# Tuning a minibinder against a VapC toxin

The starting design was a 63-residue minibinder with two helices laid against a VapC family toxin from a type II toxin-antitoxin system of Desulfocurvibacter africanus. All structures and binding effects described here were computed, not measured.

Target: MASRLLLDTCALLWWFGNPGKLSAAARQAIEESDLLVSAVSGYEIALKINLGKLELSMDLGELLVAVKAYPGMRPLPVTMEHAAMAGALPFTHKDPFDRIIVAQAKVEGVKIVTSDAVFEEYGVGVVW

Starting binder: METEEEKEARRIAKRIFREVFSLAQEILKRNKNAGKKTRKSIFGGLVEVGEILKLIIKEARKQ

Structure prediction before any mutation:
Amino acid sequence: MASRLLLDTCALLWWFGNPGKLSAAARQAIEESDLLVSAVSGYEIALKINLGKLELSMDLGELLVAVKAYPGMRPLPVTMEHAAMAGALPFTHKDPFDRIIVAQAKVEGVKIVTSDAVFEEYGVGVVW
Amino acid sequence: METEEEKEARRIAKRIFREVFSLAQEILKRNKNAGKKTRKSIFGGLVEVGEILKLIIKEARKQ
């Protein structure tokens, strides 16, 4: 039975561009699991590129091609249930991208690959 | 349901894909002025590699 993991945006980008930034545990988990990539990561990446805060050697469409082509990786849409859960999270976490990622992990019943321990405060399993 | 052989096949396939992706990125970095047709060809090749690897994984599950 293959477990599923949700990648946060940084974990996704590091896996494709600089996997040495990932912990050994995160790299192993990515290799051994089915992987979900939130649609909100696509939004976050596009926004940061537009703001000049992120530079990639590929455009967003090319990144999406890579995600869809990667064995055992698939995009995860944001559903009404995900959005409602995100809106109900405690106000102690202001990053809207993180709130949606956490909500998706809770609804989908999966752990998150992330270096940010803040996600554990929501009762979501973290892999790092 | 998943055997150790199936796990190893998936792990190897993911590593292969990442290496091919890394090659594509290196080519694009060295040729920043690559045209739209060239980029489409490179990423088209990446798609084909992904499909082959997915097929190999699927065949391994039959074992």

On the binder's first helix, R10, R11, K14 and R15 met the target's acidic stretch around E31, E32 and D34, while F17, R18 and F21 lay against a more hydrophobic surface. The second helix reached target E62 through R39 and F43, and target P71 through L53 and K54.

Each round mutated the binder and compared it with the reference, the best design up to that point.

## Along the first helix

Round 1 made Q25M, replacing a glutamine that hydrogen-bonded to target S57. The variant's predicted affinity increased, and it became the reference. The methionine only grazed target S57 and M58, so a nonpolar side chain may suit this edge better than an amide that must shed water to bind.

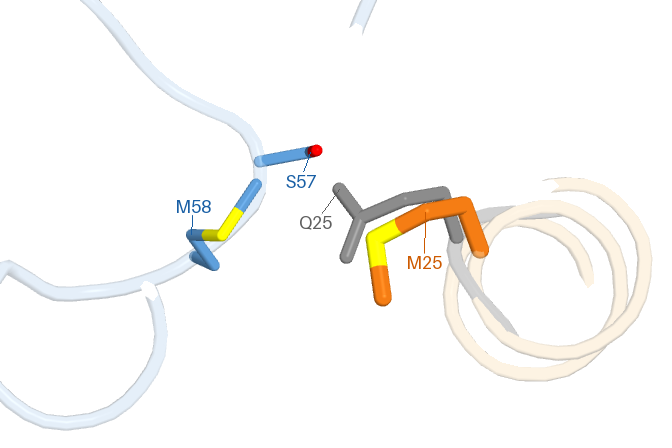
Q25M beside target S57 and M58, with the old side chain gray, the new one orange and target residues blue. In every panel, a dashed line is a polar contact in that particular model; the description keeps to bonds found in a majority of the models.

Round 2 tried K14L. The lysine had hydrogen-bonded to the target backbone at I30, E31 and S33 and rested against E31 and Y70. With leucine, the target was predicted to be held more weakly, and the mutation was set aside. L14 contacted target E31, Y70 and P71, but the side-chain hydrogen bonds and a backbone bond to Y70 were gone, a plausible cost in this background.

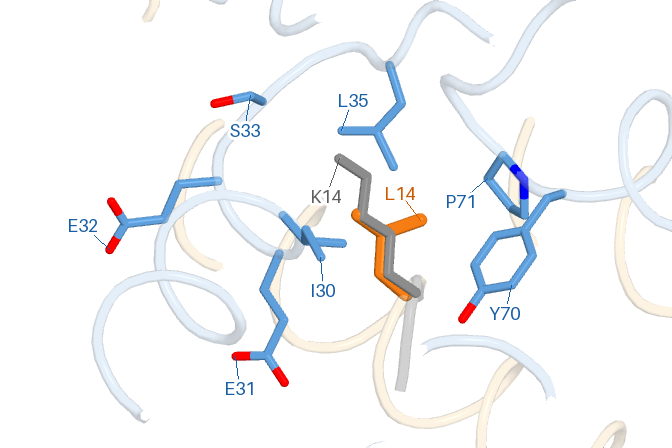
K14L with target residues including I30, E31, S33, Y70 and P71.

In round 3, R15E reversed the charge of an arginine salt-bridged to target E31. Binding was expected to decrease, so R15 stayed. The new glutamate lay close to E31, suggesting repulsion between like charges.

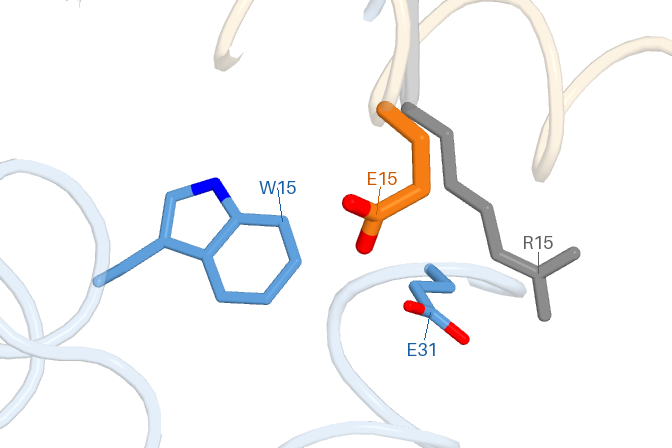
R15E with target W15 and E31.

## The second helix and the acidic stretch

Round 4 introduced V47A, where valine lightly touched target V65 and A69. The predicted outcome was a gain in binding, and A47 entered the reference. Alanine made the same faint contacts, while binder K14 gained target P71 and lost its backbone bond to Y70. The smaller residue may have let the helices settle differently, though the contacts gave no clear explanation.

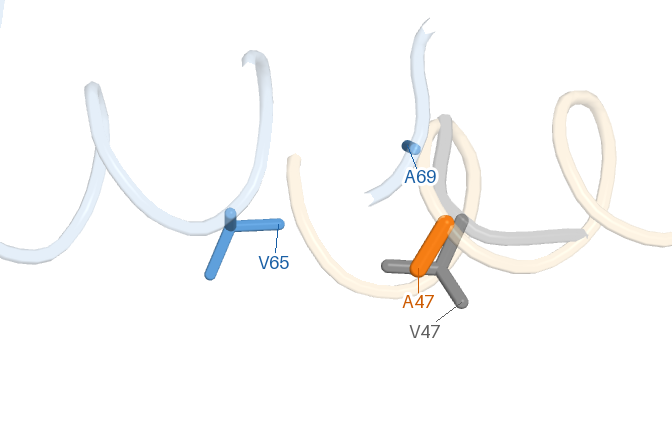
V47A opposite target V65 and A69.

Round 5 tested R15K, again at the arginine paired with target E31. The model showed essentially unaltered binding, and the reference stood. Lysine made no stable contact with the target. The salt bridge therefore seemed dispensable, which favored repulsion as the explanation for R15E.

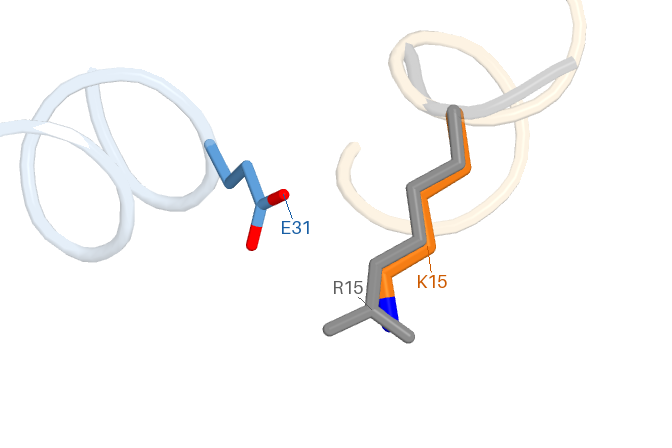
R15K near target E31.

## The hydrophobic surface

Round 6 made R18V. The arginine had lain against target W15 and P19 and hydrogen-bonded to the W15 backbone. Predicted affinity decreased, and R18 was retained. Valine kept only the contact with W15, probably being too short to reach P19 and having no side-chain hydrogen-bond donor.

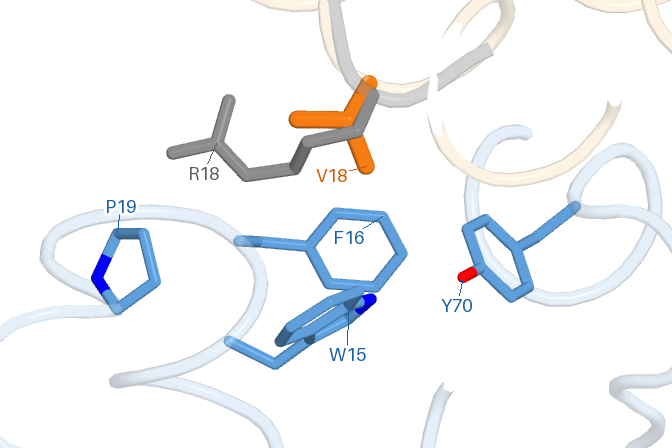
R18V with target W15, F16, P19 and Y70.

Round 7 combined F21H and F43Q. F21 had nestled against target F16, M58 and A66, and F43 against target M58, E62 and V65. The target was predicted to be held far more weakly, and the pair was discarded. The variant could not be placed reliably on the target, so its contacts were unknown. Making two hydrophobic anchors polar probably undermined the interface, but their separate effects could not be judged.

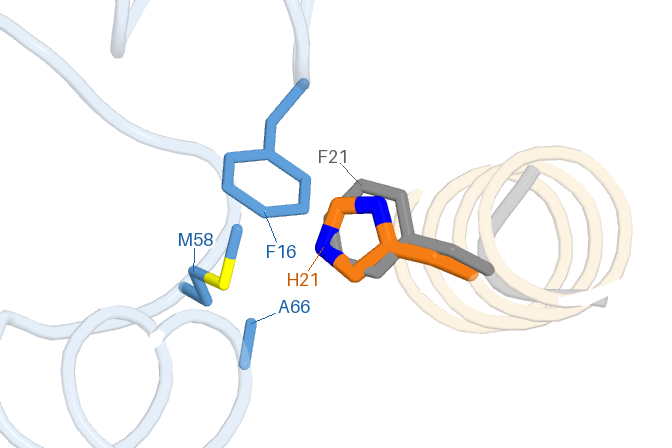
F21H with target F16, M58 and A66.

Round 8 tested F43Y, adding a hydroxyl to the ring that touched target M58, E62 and V65. Binding was expected to fall below that of the reference, which was kept. Tyrosine retained E62 and V65 but lost M58, perhaps because the polar hydroxyl fitted poorly and shifted the ring.

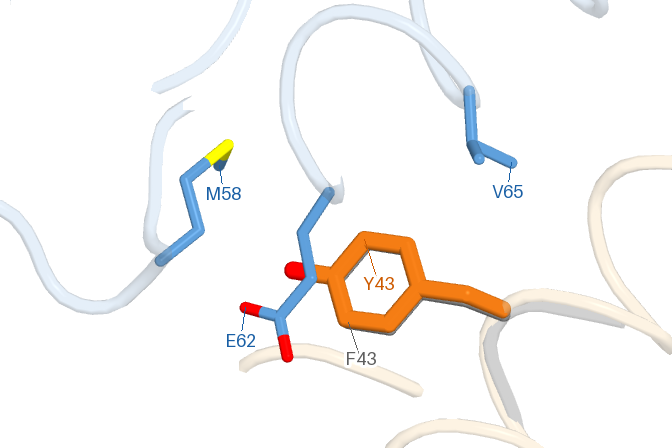
F43Y with target M58, E62 and V65.

In round 9, F17L replaced a ring lying on target A69, Y70 and P71. The computed outcome was a loss of binding, so F17 remained. Leucine touched the same three residues, but binder R18 lost its hydrogen bond, F43 lost target M58, and I57 replaced L53 against target P71. The larger ring may have helped seat both helices.

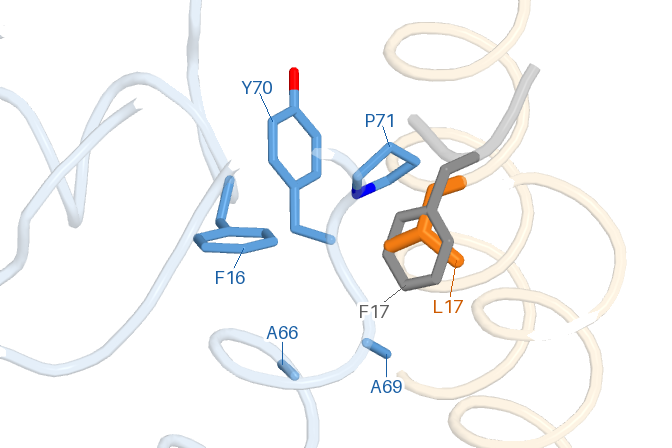
F17L with target residues including A69, Y70 and P71.

## The E31 and P71 patch, and positions off the interface

Round 10 paired E4P with K14L. E4 had no lasting target contact, while K14 bonded to the target's I30, E31 and S33 backbone and touched E31, Y70 and P71. Modelled binding was about the same, and neither mutation was kept. P4 made no contact, and L14 kept the packing without the hydrogen bonds. Binder R10 and M1 gained contacts, while R11 and R15 lost salt bridges and F21 lost target A66, so the changes may have offset one another.

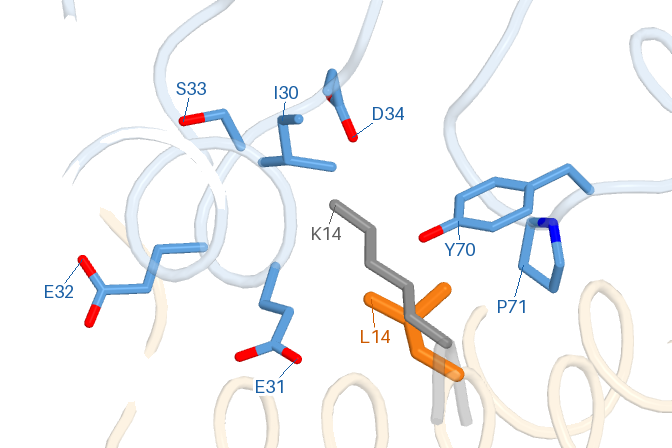
K14L with target I30 through D34, Y70 and P71.

Round 11 brought A24I in the first helix and K32P in the connecting loop, where neither original residue held a target contact. Predicted affinity increased, and both were carried forward. The new residues also stayed clear of the target. Binder L46 gained target A66, while R15 lost its salt bridge and F43 lost target M58. Better internal packing or a stiffer loop might have been responsible, but neither mutation was tested alone.

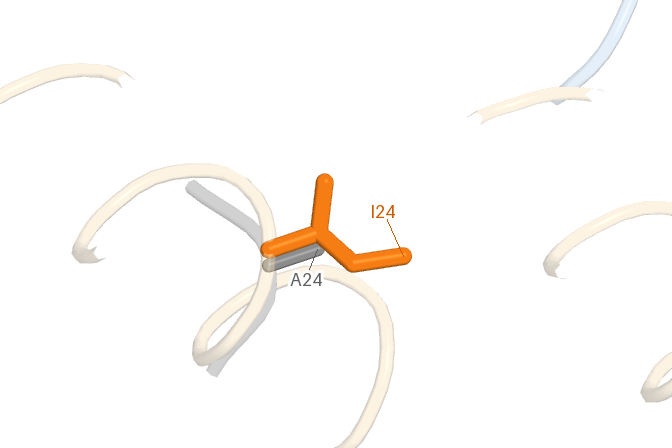
A24I, with no target residue close enough to be drawn.

Round 12 combined E8K with K14L. E8 had no steady partner, and K14 still bonded to the target backbone and touched E31, Y70 and P71. The model had the target held more tightly, and this variant became the reference. K8 made no stable contact, L14 retained those three packing partners, and F43 regained target M58. The added positive charge may have replaced that of K14 near an acidic surface. Since K14L had now accompanied a predicted loss, a tie and a gain, its value seemed to depend on the surrounding sequence.

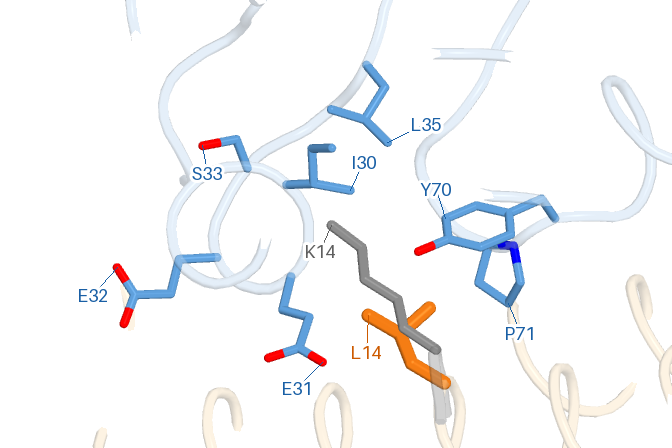
K14L with target residues including E31, S33, Y70 and P71.

Round 13 tried L14M and R61V. L14 sat against target E31, Y70 and P71, and R61 just brushed target M1. Binding was expected to decrease, so both were dropped. Methionine kept leucine's partners and V61 had none, while binder A13 gained target P71 and F43 lost target V65. These small shifts did not reveal which mutation mattered.

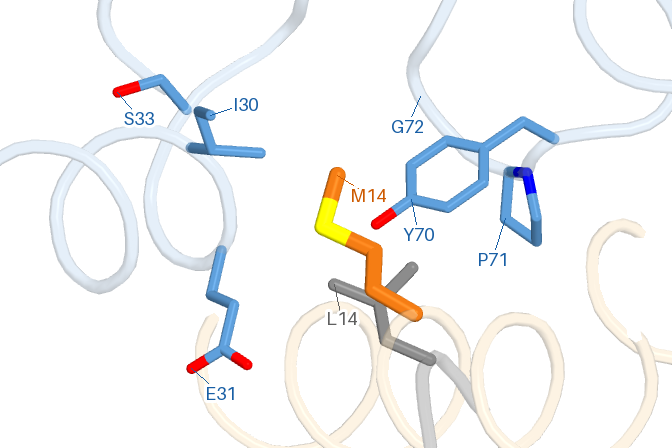
L14M with target residues including E31, Y70 and P71.

## The M58 patch and the binder's N-terminal region

Round 14 made E2L and F43L. E2 had grazed target M1 and A2, and F43 had covered target M58, E62 and V65. The predicted result was a loss of binding, leaving the reference unchanged. L2 settled against target A2 and E32, while L43 missed M58, as tyrosine had. This was consistent with a preference for phenylalanine, although E2L could have contributed, and round 11 had tolerated losing that contact.

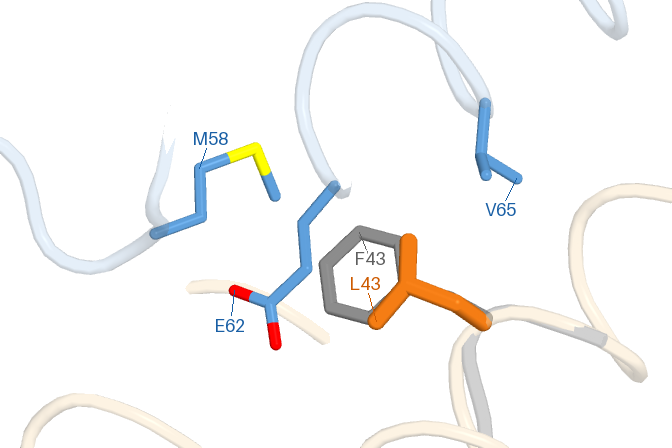
F43L with target M58, E62 and V65.

Round 15 tested R10S, removing an arginine that lay against target E32 and formed a salt bridge with D34. The model indicated impaired binding, and R10 stayed. Serine made no lasting contact, suggesting that this site rewarded a long, positively charged side chain.

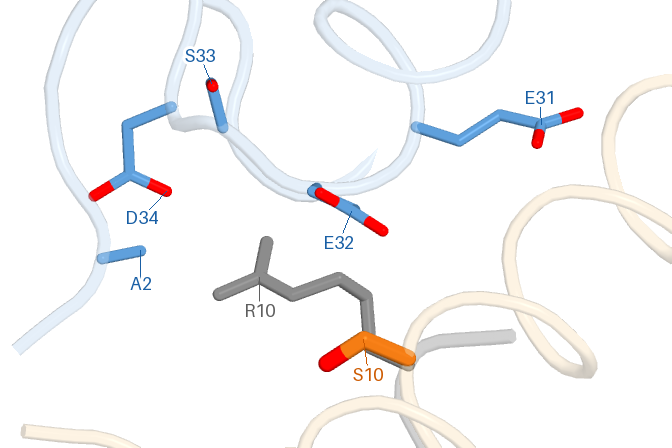
R10S with target A2 and E31 through D34.

Round 16 combined M1H and A9V. Binder M1 had only brushed the target's own M1, and A9 had no steady contact. Predicted affinity was roughly maintained, and neither was adopted. Histidine made the same faint contact and valine none, as might be expected of peripheral positions.

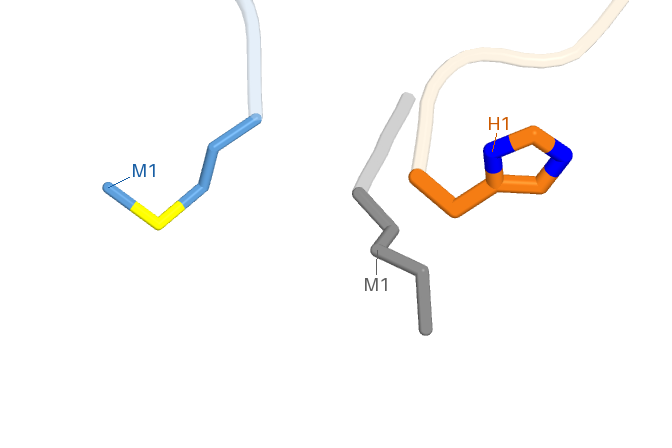
M1H beside target M1.

## What the target favors

The best design came from round 12 and carried E8K, K14L, A24I, Q25M, K32P and V47A. Its predicted binding was far better than that of the starting design, and its interface was modelled with confidence.

Final binder: METEEEKKARRIALRIFREVFSLIMEILKRNPNAGKKTRKSIFGGLAEVGEILKLIIKEARKQ

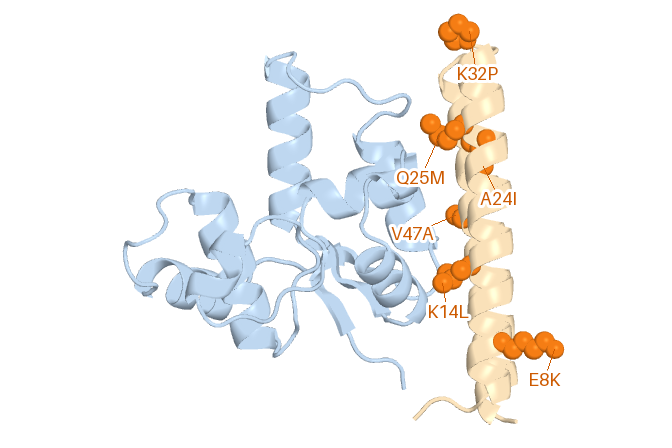
The final complex, with the target pale blue, the binder pale orange and side chains that differ from the start as orange spheres.

The predictions favored a hydrophobic center built on phenylalanines: binder F17 on target A69, Y70 and P71, F21 on target F16, M58 and A66, and F43 on target M58, E62 and V65. Around it, they favored methionine at binder position 25, alanine at 47, and long basic side chains at 10, for target D34, and at 18, for target W15 and P19. Leucine at 14 was favored only in combination with other mutations. Binder R39, L46, L53 and K54 also contacted the target but were never varied.

The predictions argued against shrinking the phenylalanines or making them more polar, shortening R10 or R18, and placing an acid at binder position 15 beside target E31.